Nanobody design against a Streptomyces WXG100 protein

The target is a WXG100 family type VII secretion target from Streptomyces: MSYRPTDWHVLDLDNDPTPGDPARIRKLAGTLHDFADDVSDVLRDLKGIAKEDEILSWAGKTAEVFADEFEDAPKQLRKLKKSYGLAGDALATFWPDLQDAQEKAAKALRDAARPVRNSPPPRPR

The starting nanobody, numbered sequentially along the chain, is: QVQLVESGGGLVQAEGSLRLSCLVSGDVSKIYSMGWYRQAPGKQREFVARIAYTGGTNYADSVRGRFTISKDNSKKTLYLQMGSLQPEDTAVYYCRLVSREAYWGQGTQVTVSS

Modelled complex:
């Protein structure tokens, strides 16, 4: 639902009680999840490089220093993957609830704004 | 095209157990979240449990330690294992799936007697 009603005064409200854009939040959640997946791909590539002897065959202290820094990188990347994944999870949880709330608010507004009917009273059910 | 079909509800005595299932039918591209909600008569629908995209699980405080959410991707099925059931757990239980759109199942009744 791209558009929000503007006649909230019918419910004695100053403005939309459920502001926000569920579709944009959904897109952001997907972007955060895609980033976490990209980090996971980098982790896989780094593990492949660490198993090859190319880094360990570097001469002297330079190879030792790179090996130390390389060992810390997977830990930091795992934290980054987790952080972005969890942020994506939170937004993916939020946007459908916002959409549901917006649908309920819009329905209440439509029901309150409905003019008096010209047709006969509803028959009992 | 996506449908969620809950099953496994029924009548059970207090302290009993039930396992709810939710079968996902239709083509679903990417599942960001699956979960269970419940609605008792006269109450608002409330959150019960969720599995997030990362695989993390979350539970309402009222069910933590008694209920376990899990999924089987090969069967396209979400589960809720409910243990130590109490009369206040009586409700219609709904499956929810969040993909590019959000979907609700039609619900399955769980009734816990004294």
């Amino acid at each position: 639902m791209s558009y929000r009603p503007t006649d909230w005064h019918v419910l004695d409200l100053d403005n939309d009680p459920t502001p926000g854009d569920p579709a944009r939040i959904r897109k952001l959640a997907g972007t955060l999840h895609d980033f976490a997946d990209d980090v996971s791909d980098v982790l896989r590539d780094l593990k492949g490089i660490a198993k090859e002897d190319e880094i360990l065959s570097w001469a002297g202290k330079t190879a030792e220093v790179f090996a130390d820094e390389f060992e810390d990188a997977p830990k930091q990347l795992r934290k980054l993957k987790k952080s972005y994944g969890l942020a994506g999870d939170a937004l993916a949880t939020f946007w459908p609830d916002l959409q549901d709330a917006q649908e309920k608010a819009a329905k209440a507004l439509r029901d309150a704004a409905r003019p008096v009917r010209n047709s006969p009273p509803p028959r009992p059910r | 095209q996506v449908q969620l079909v809950e099953s496994g509800g029924g009548l059970v005595q207090a302290e009993g157990s039930l396992r709810l299932s939710c079968l996902v039918s239709g083509d679903v591209s990417k599942i960001y979240s699956m979960g269970w909600y419940r609605q008792a008569p006269g109450k608002q629908r409330e959150f019960v449990a969720r599995i997030a995209y990362t695989g993390g699980t979350n539970y309402a405080d009222s069910v933590r330690g008694r209920f376990t959410i899990s999924k089987d991707n090969s069967k396209k099925t979400l589960y809720l294992q409910m243990g130590s059931l109490q009369p206040e757990d009586t409700a219609v239980y709904y499956c929810r799936l969040v993909s590019r759109e959000a979907y609700w199942g039609q619900g399955t009744q769980v009734t816990v007697s004294s």

All structures and outcomes here come from prediction, and none has been measured.

In the first round, Tyr53→Leu ranks lower than the starting design. The binder's Tyr53, in CDR2, lies against target His33, hydrogen-bonds to target Asp37 and uses its backbone to bond to target Asp89. With leucine, the complex cannot be placed reliably. Leucine has neither ring nor hydroxyl, so hydrophobic bulk alone seems a poor substitute.

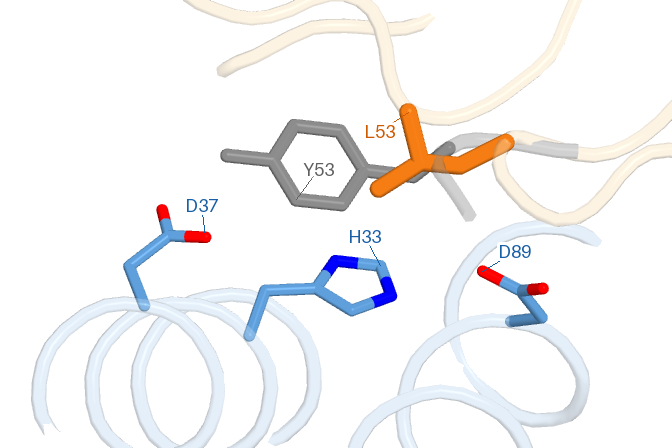
Tyr53→Leu with target His33, Asp37 and Asp89; in close-ups the old side chain is gray, the new one orange and the target blue. Throughout, dashed lines are the polar contacts of just the one model drawn; the text counts only contacts that most of the models share.

Arg50→Trp also ranks lower. This CDR2 arginine rests against target Thr93, and the tryptophan variant has no dependable binding mode. A rigid indole may be hard to fit where a flexible, charged chain was.

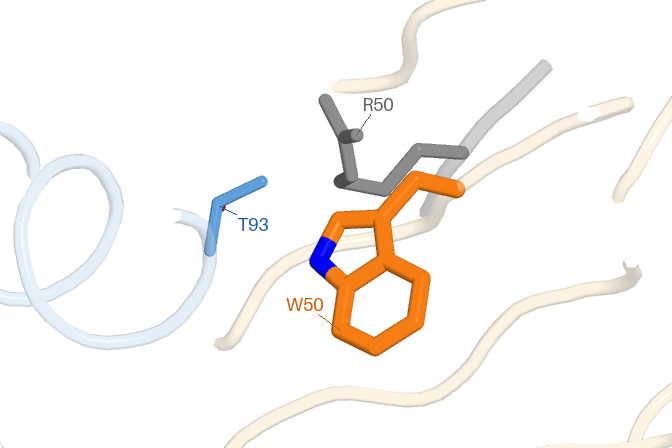
Arg50→Trp with target Thr93.

Next comes Arg100→Asp, which ranks below the starting design. The binder's Arg100, in CDR3, hydrogen-bonds through its backbone to target Arg26. An acid might seem a natural neighbor for that arginine, but the variant's placement is uncertain, and the old contact does not explain the drop.

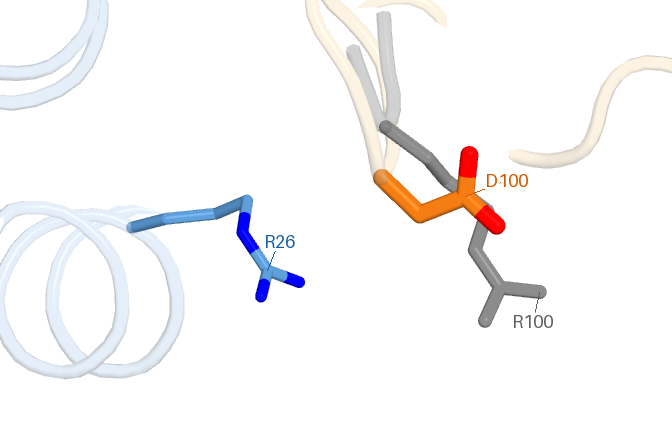
Arg100→Asp with target Arg26.

With Thr54→Met, the design ranks higher and becomes the incumbent. The CDR2 threonine sits against target Gly85 and Asp89, bonding to the latter through both side chain and backbone. Methionine gives up the side-chain bond, keeps the rest and reaches target Lys81 and Leu86. Glycine leaves room on a helix surface, and covering that patch with a longer nonpolar chain probably outweighs the lost bond.

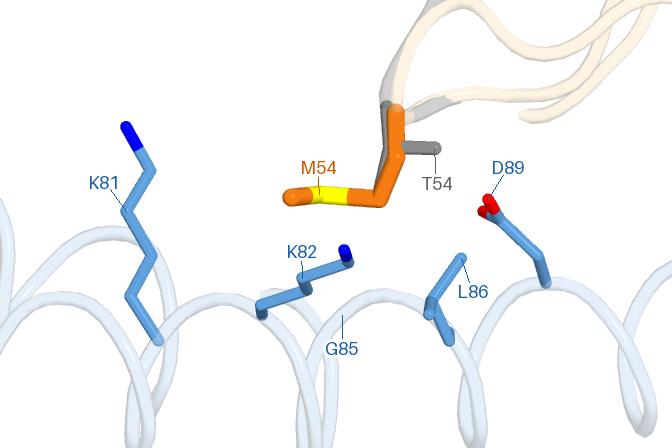
Thr54→Met with target Lys81, Lys82, Gly85, Leu86 and Asp89.

Tyr53→Lys ranks far below the new incumbent. Lysine could in principle pair with target Asp37, but no convincing complex emerges. The tyrosine lies against both His33 and Asp37 on the target, and a thin, mobile chain presumably cannot supply the same flat surface.

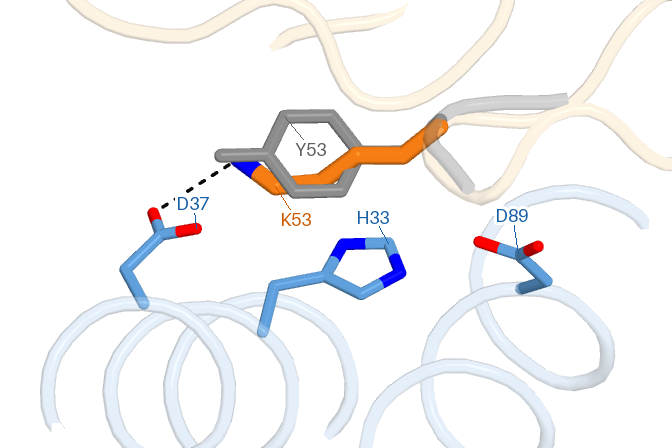
Tyr53→Lys with target His33, Asp37 and Asp89.

The CDR3 pair Arg100→Asp + Glu101→Ala ranks higher and is carried forward. The binder's position 100 trades its backbone bond to target Arg26 for glancing contact with Arg26 and Trp95, while position 101 only grazes Trp95 before and after. These contacts do not account for the gain. Removing the glutamate may make the aspartate tolerable by avoiding adjacent acids, but Met54 has also arrived since the aspartate was tried alone, so neither replacement can take the credit.

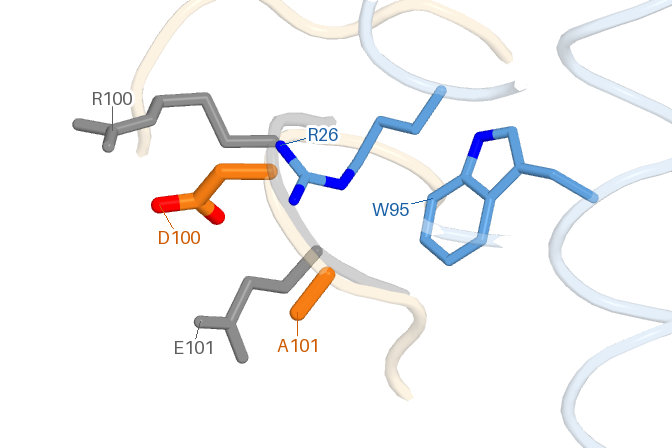
Arg100→Asp + Glu101→Ala with target Arg26 and Trp95.

Tyr53→Arg ranks far lower than the incumbent. Arginine offers a planar group that could stack on target His33 or pair with Asp37, yet the prediction finds no trustworthy arrangement. As with lysine, positive charge apparently cannot stand in for the tyrosine ring and hydroxyl.

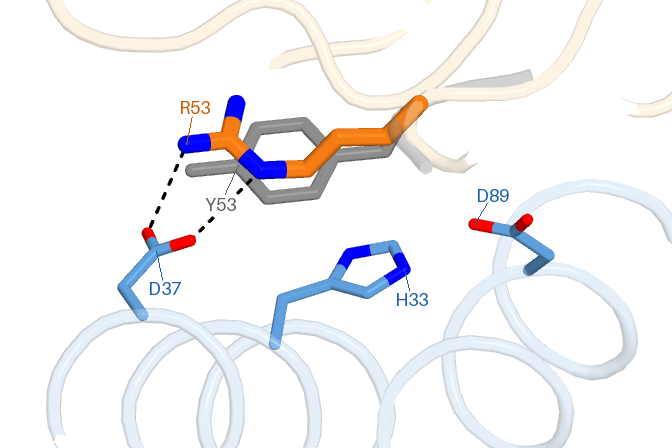
Tyr53→Arg with target His33, Asp37 and Asp89.

In CDR1, Tyr32→Gln ranks higher, giving a new incumbent. The tyrosine leans on target Gly30 and His33 without hydrogen-bonding to the target. Glutamine keeps the His33 contact, adds one with Ala92, and hydrogen-bonds to both the Arg26 backbone and Trp95. Its amide can donate and accept at once, and tying together two helical stretches of the target is the likely advantage.

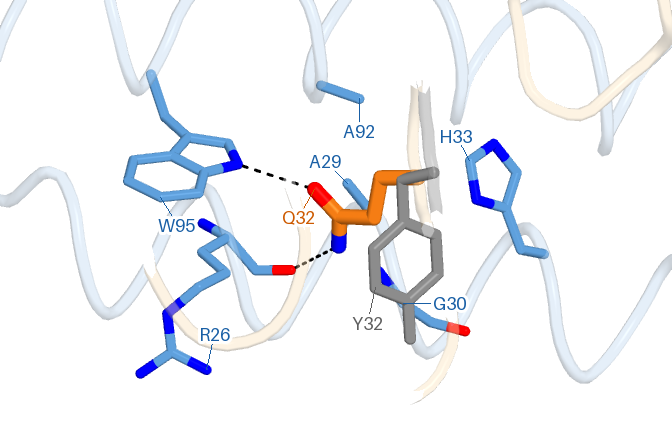
Tyr32→Gln with target Arg26, Ala29, Gly30, His33, Ala92 and Trp95.

Lys30→Asn + Gln32→Asn drops the design far down the ranking. In the incumbent, the binder's Lys30 forms salt bridges with target Asp34 and Asp37, while Gln32 bonds to Arg26 and Trp95. The variant cannot be positioned with any assurance. One replacement removes a charge and both shorten the reach of CDR1, but this round cannot separate their effects.

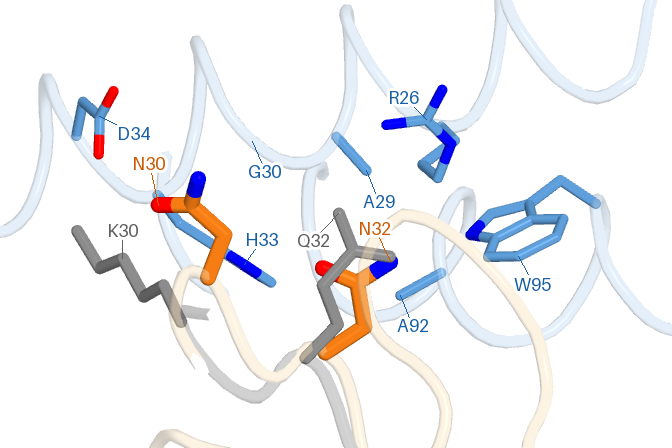
Lys30→Asn + Gln32→Asn, laid onto the earlier design's pose, with target Arg26, Ala29, Gly30, His33, Asp34, Ala92 and Trp95.

Ser99→Arg ranks about level with the incumbent, which stays. Either side chain at this CDR3 position only brushes target Arg26 and Trp95, so the added length and charge seem to find no partner. Elsewhere, the binder's Lys30 loses its salt bridge to target Asp37 and its Ala102 loses contact with Trp95, at no evident net cost.

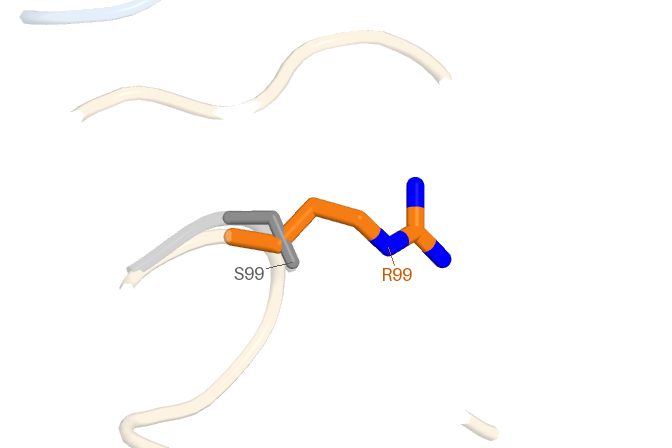
Ser99→Arg, with no target residue close enough to be drawn.

The ranking is far lower for Tyr53→Gly + Asp100→Val. In the current incumbent, the binder's Asp100 makes a backbone hydrogen bond to target Arg26, and Tyr53 holds its usual place against His33 and Asp37. The variant settles into no reliable complex. Glycine removes the ring and may loosen CDR2, a plausible cause, though valine could contribute.

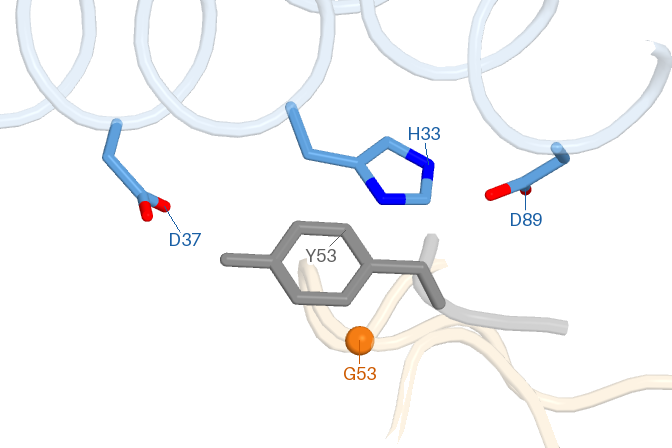
Tyr53→Gly with target His33, Asp37 and Asp89.

Tyr53→Ser + Arg96→Leu likewise ranks far lower. The nanobody docks differently, and Ser53 keeps no lasting contact with the target. In CDR3, Arg96 had formed a salt bridge with the target's Asp100; leucine cannot, and lies against target Asp89 instead. Losing anchors in two loops together may be what displaces the binder.

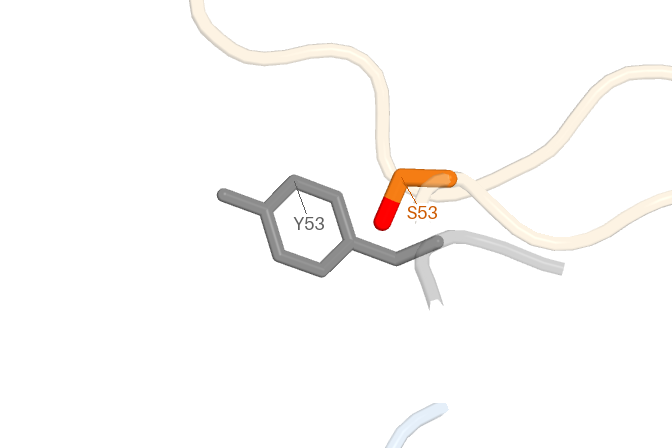
Tyr53→Ser, with the old binder laid onto the new pose and no target residue close enough to be drawn.

Val98→Phe + Ser99→Glu ranks lower. Phenylalanine meets target Trp95 and Pro96 as valine did, and position 99 remains peripheral, but the nanobody moves somewhat. Its Arg50 gains a hydrogen bond to the target Thr93 backbone and a salt bridge to Asp97, and its Gly55 backbone bonds to Asp89. Meanwhile the binder's Asp100 loses target Arg26, and its Ala102 loses Trp95. The larger ring may be nudging CDR3 out of place, although the glutamate cannot be excluded.

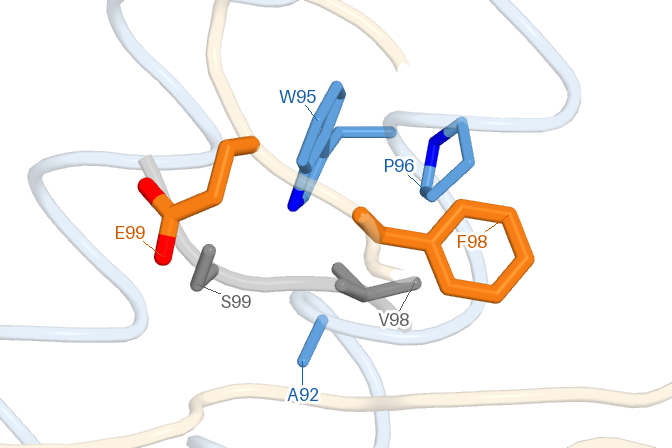
Val98→Phe + Ser99→Glu with target Ala92, Trp95 and Pro96.

Arg50→Leu + Tyr53→Lys ranks far beneath the incumbent. Leucine settles against target Thr93, which Arg50 by now only skims. Lysine retains the contacts with target His33 and Asp89 and forms a salt bridge to Asp37. However, the binder slides, separating its Lys30 from target Asp37, Gln32 from Ala92 and Ala102 from Trp95. The new lysine may simply compete with Lys30 for the same acid.

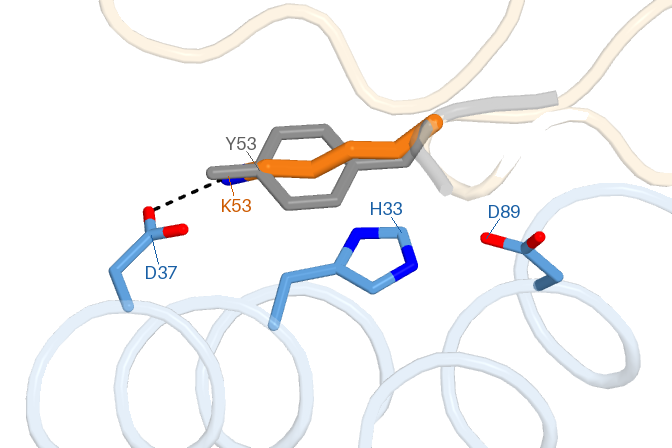
Tyr53→Lys with target His33, Asp37 and Asp89.

For Tyr53→Thr + Ala102→Met, the ranking is lower. Threonine preserves the backbone bond to target Asp89 but reaches neither His33 nor Asp37, suggesting that a hydroxyl needs the ring to carry it far enough. In CDR3, methionine touches target Trp95 and Pro96 just as alanine did, and the binder's Arg96 loses its salt bridge to the target's Asp100. Either replacement may share in the decline.

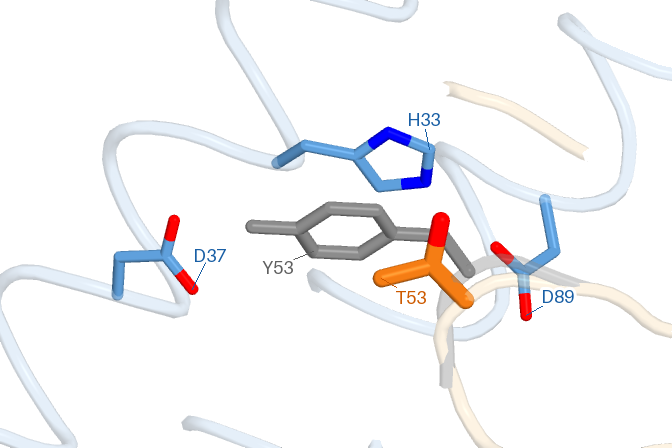
Tyr53→Thr with target His33, Asp37 and Asp89.

Gln32→Asn on its own ranks lower. Asparagine lies against target His33 and hydrogen-bonds to it, but loses the bonds to Arg26 and Trp95 and the contact with Ala92. The amide is the same, only one methylene closer to the backbone, so reach appears to matter here. The drop is milder than when Lys30 changed too, which suggests that the lysine also contributes.

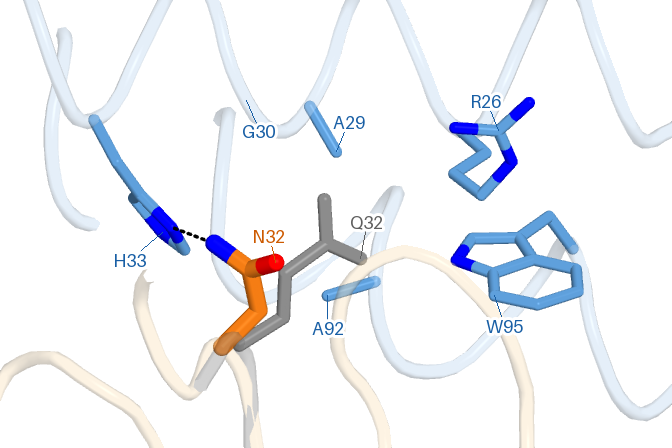
Gln32→Asn with target Arg26, Ala29, Gly30, His33, Ala92 and Trp95.

Tyr53→Arg + Ala101→Ile ranks far lower. Arginine contacts target His33, keeps the backbone bond to Asp89 and pairs with Asp37, while isoleucine, like alanine, stays at the fringe of Arg26 and Trp95. Once more the binder's Lys30 loses target Asp37 and its Ala102 loses Trp95. Those same losses were tolerated with Ser99→Arg, so the missing tyrosine is the likelier cause, in keeping with the result for Tyr53→Arg alone.

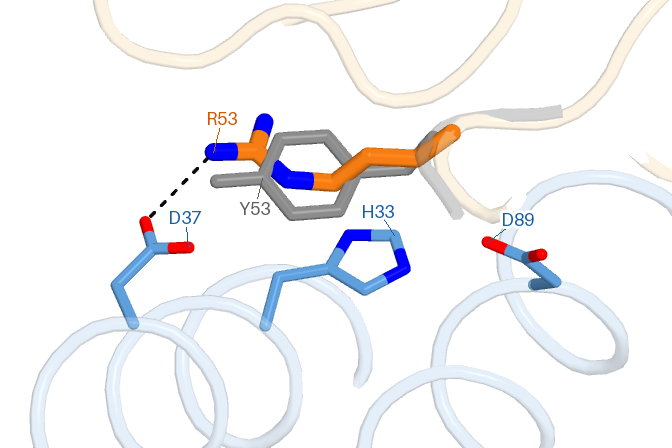
Tyr53→Arg with target His33, Asp37 and Asp89.

The best design carries Tyr32→Gln + Thr54→Met + Arg100→Asp + Glu101→Ala. It ranks far higher than the start, and its interface is predicted with moderate confidence. Its sequence is: QVQLVESGGGLVQAEGSLRLSCLVSGDVSKIQSMGWYRQAPGKQREFVARIAYMGGTNYADSVRGRFTISKDNSKKTLYLQMGSLQPEDTAVYYCRLVSDAAYWGQGTQVTVSS

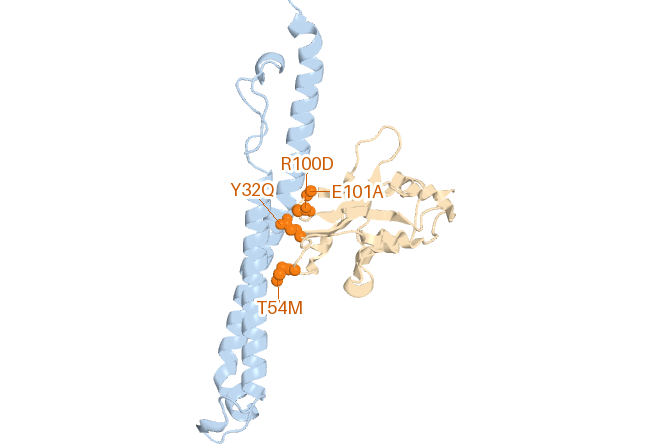
The final complex, with the target pale blue, the binder pale orange and side chains that differ from the start as orange spheres.

On this helical face, the predictions favor tyrosine at binder position 53, with its ring against target His33 and its hydroxyl at Asp37. They favor glutamine at 32, long enough to link the target's Arg26 backbone to Trp95, and a flexible nonpolar methionine at 54, covering target Lys81, Gly85 and Asp89. The backbones of binder residues 53 and 54 both bond to that aspartate.

Around this core, the best model pairs binder Lys30 with target Asp34 and Asp37, and binder Arg96 with the target's Asp100. The compact binder residues Val98 and Ala102 cover target Trp95 and Pro96. These four were changed only in combinations, so their individual importance is less certain. The binder's own Asp100 is favored only alongside Ala101 and Met54, and position 99 offers no evident gain.

The predictions argue against replacing Tyr53, especially with a basic residue, even though it can form a salt bridge. They also disfavor shortening Gln32 and placing tryptophan at binder position 50, and give no support for extra bulk at 98 or 102.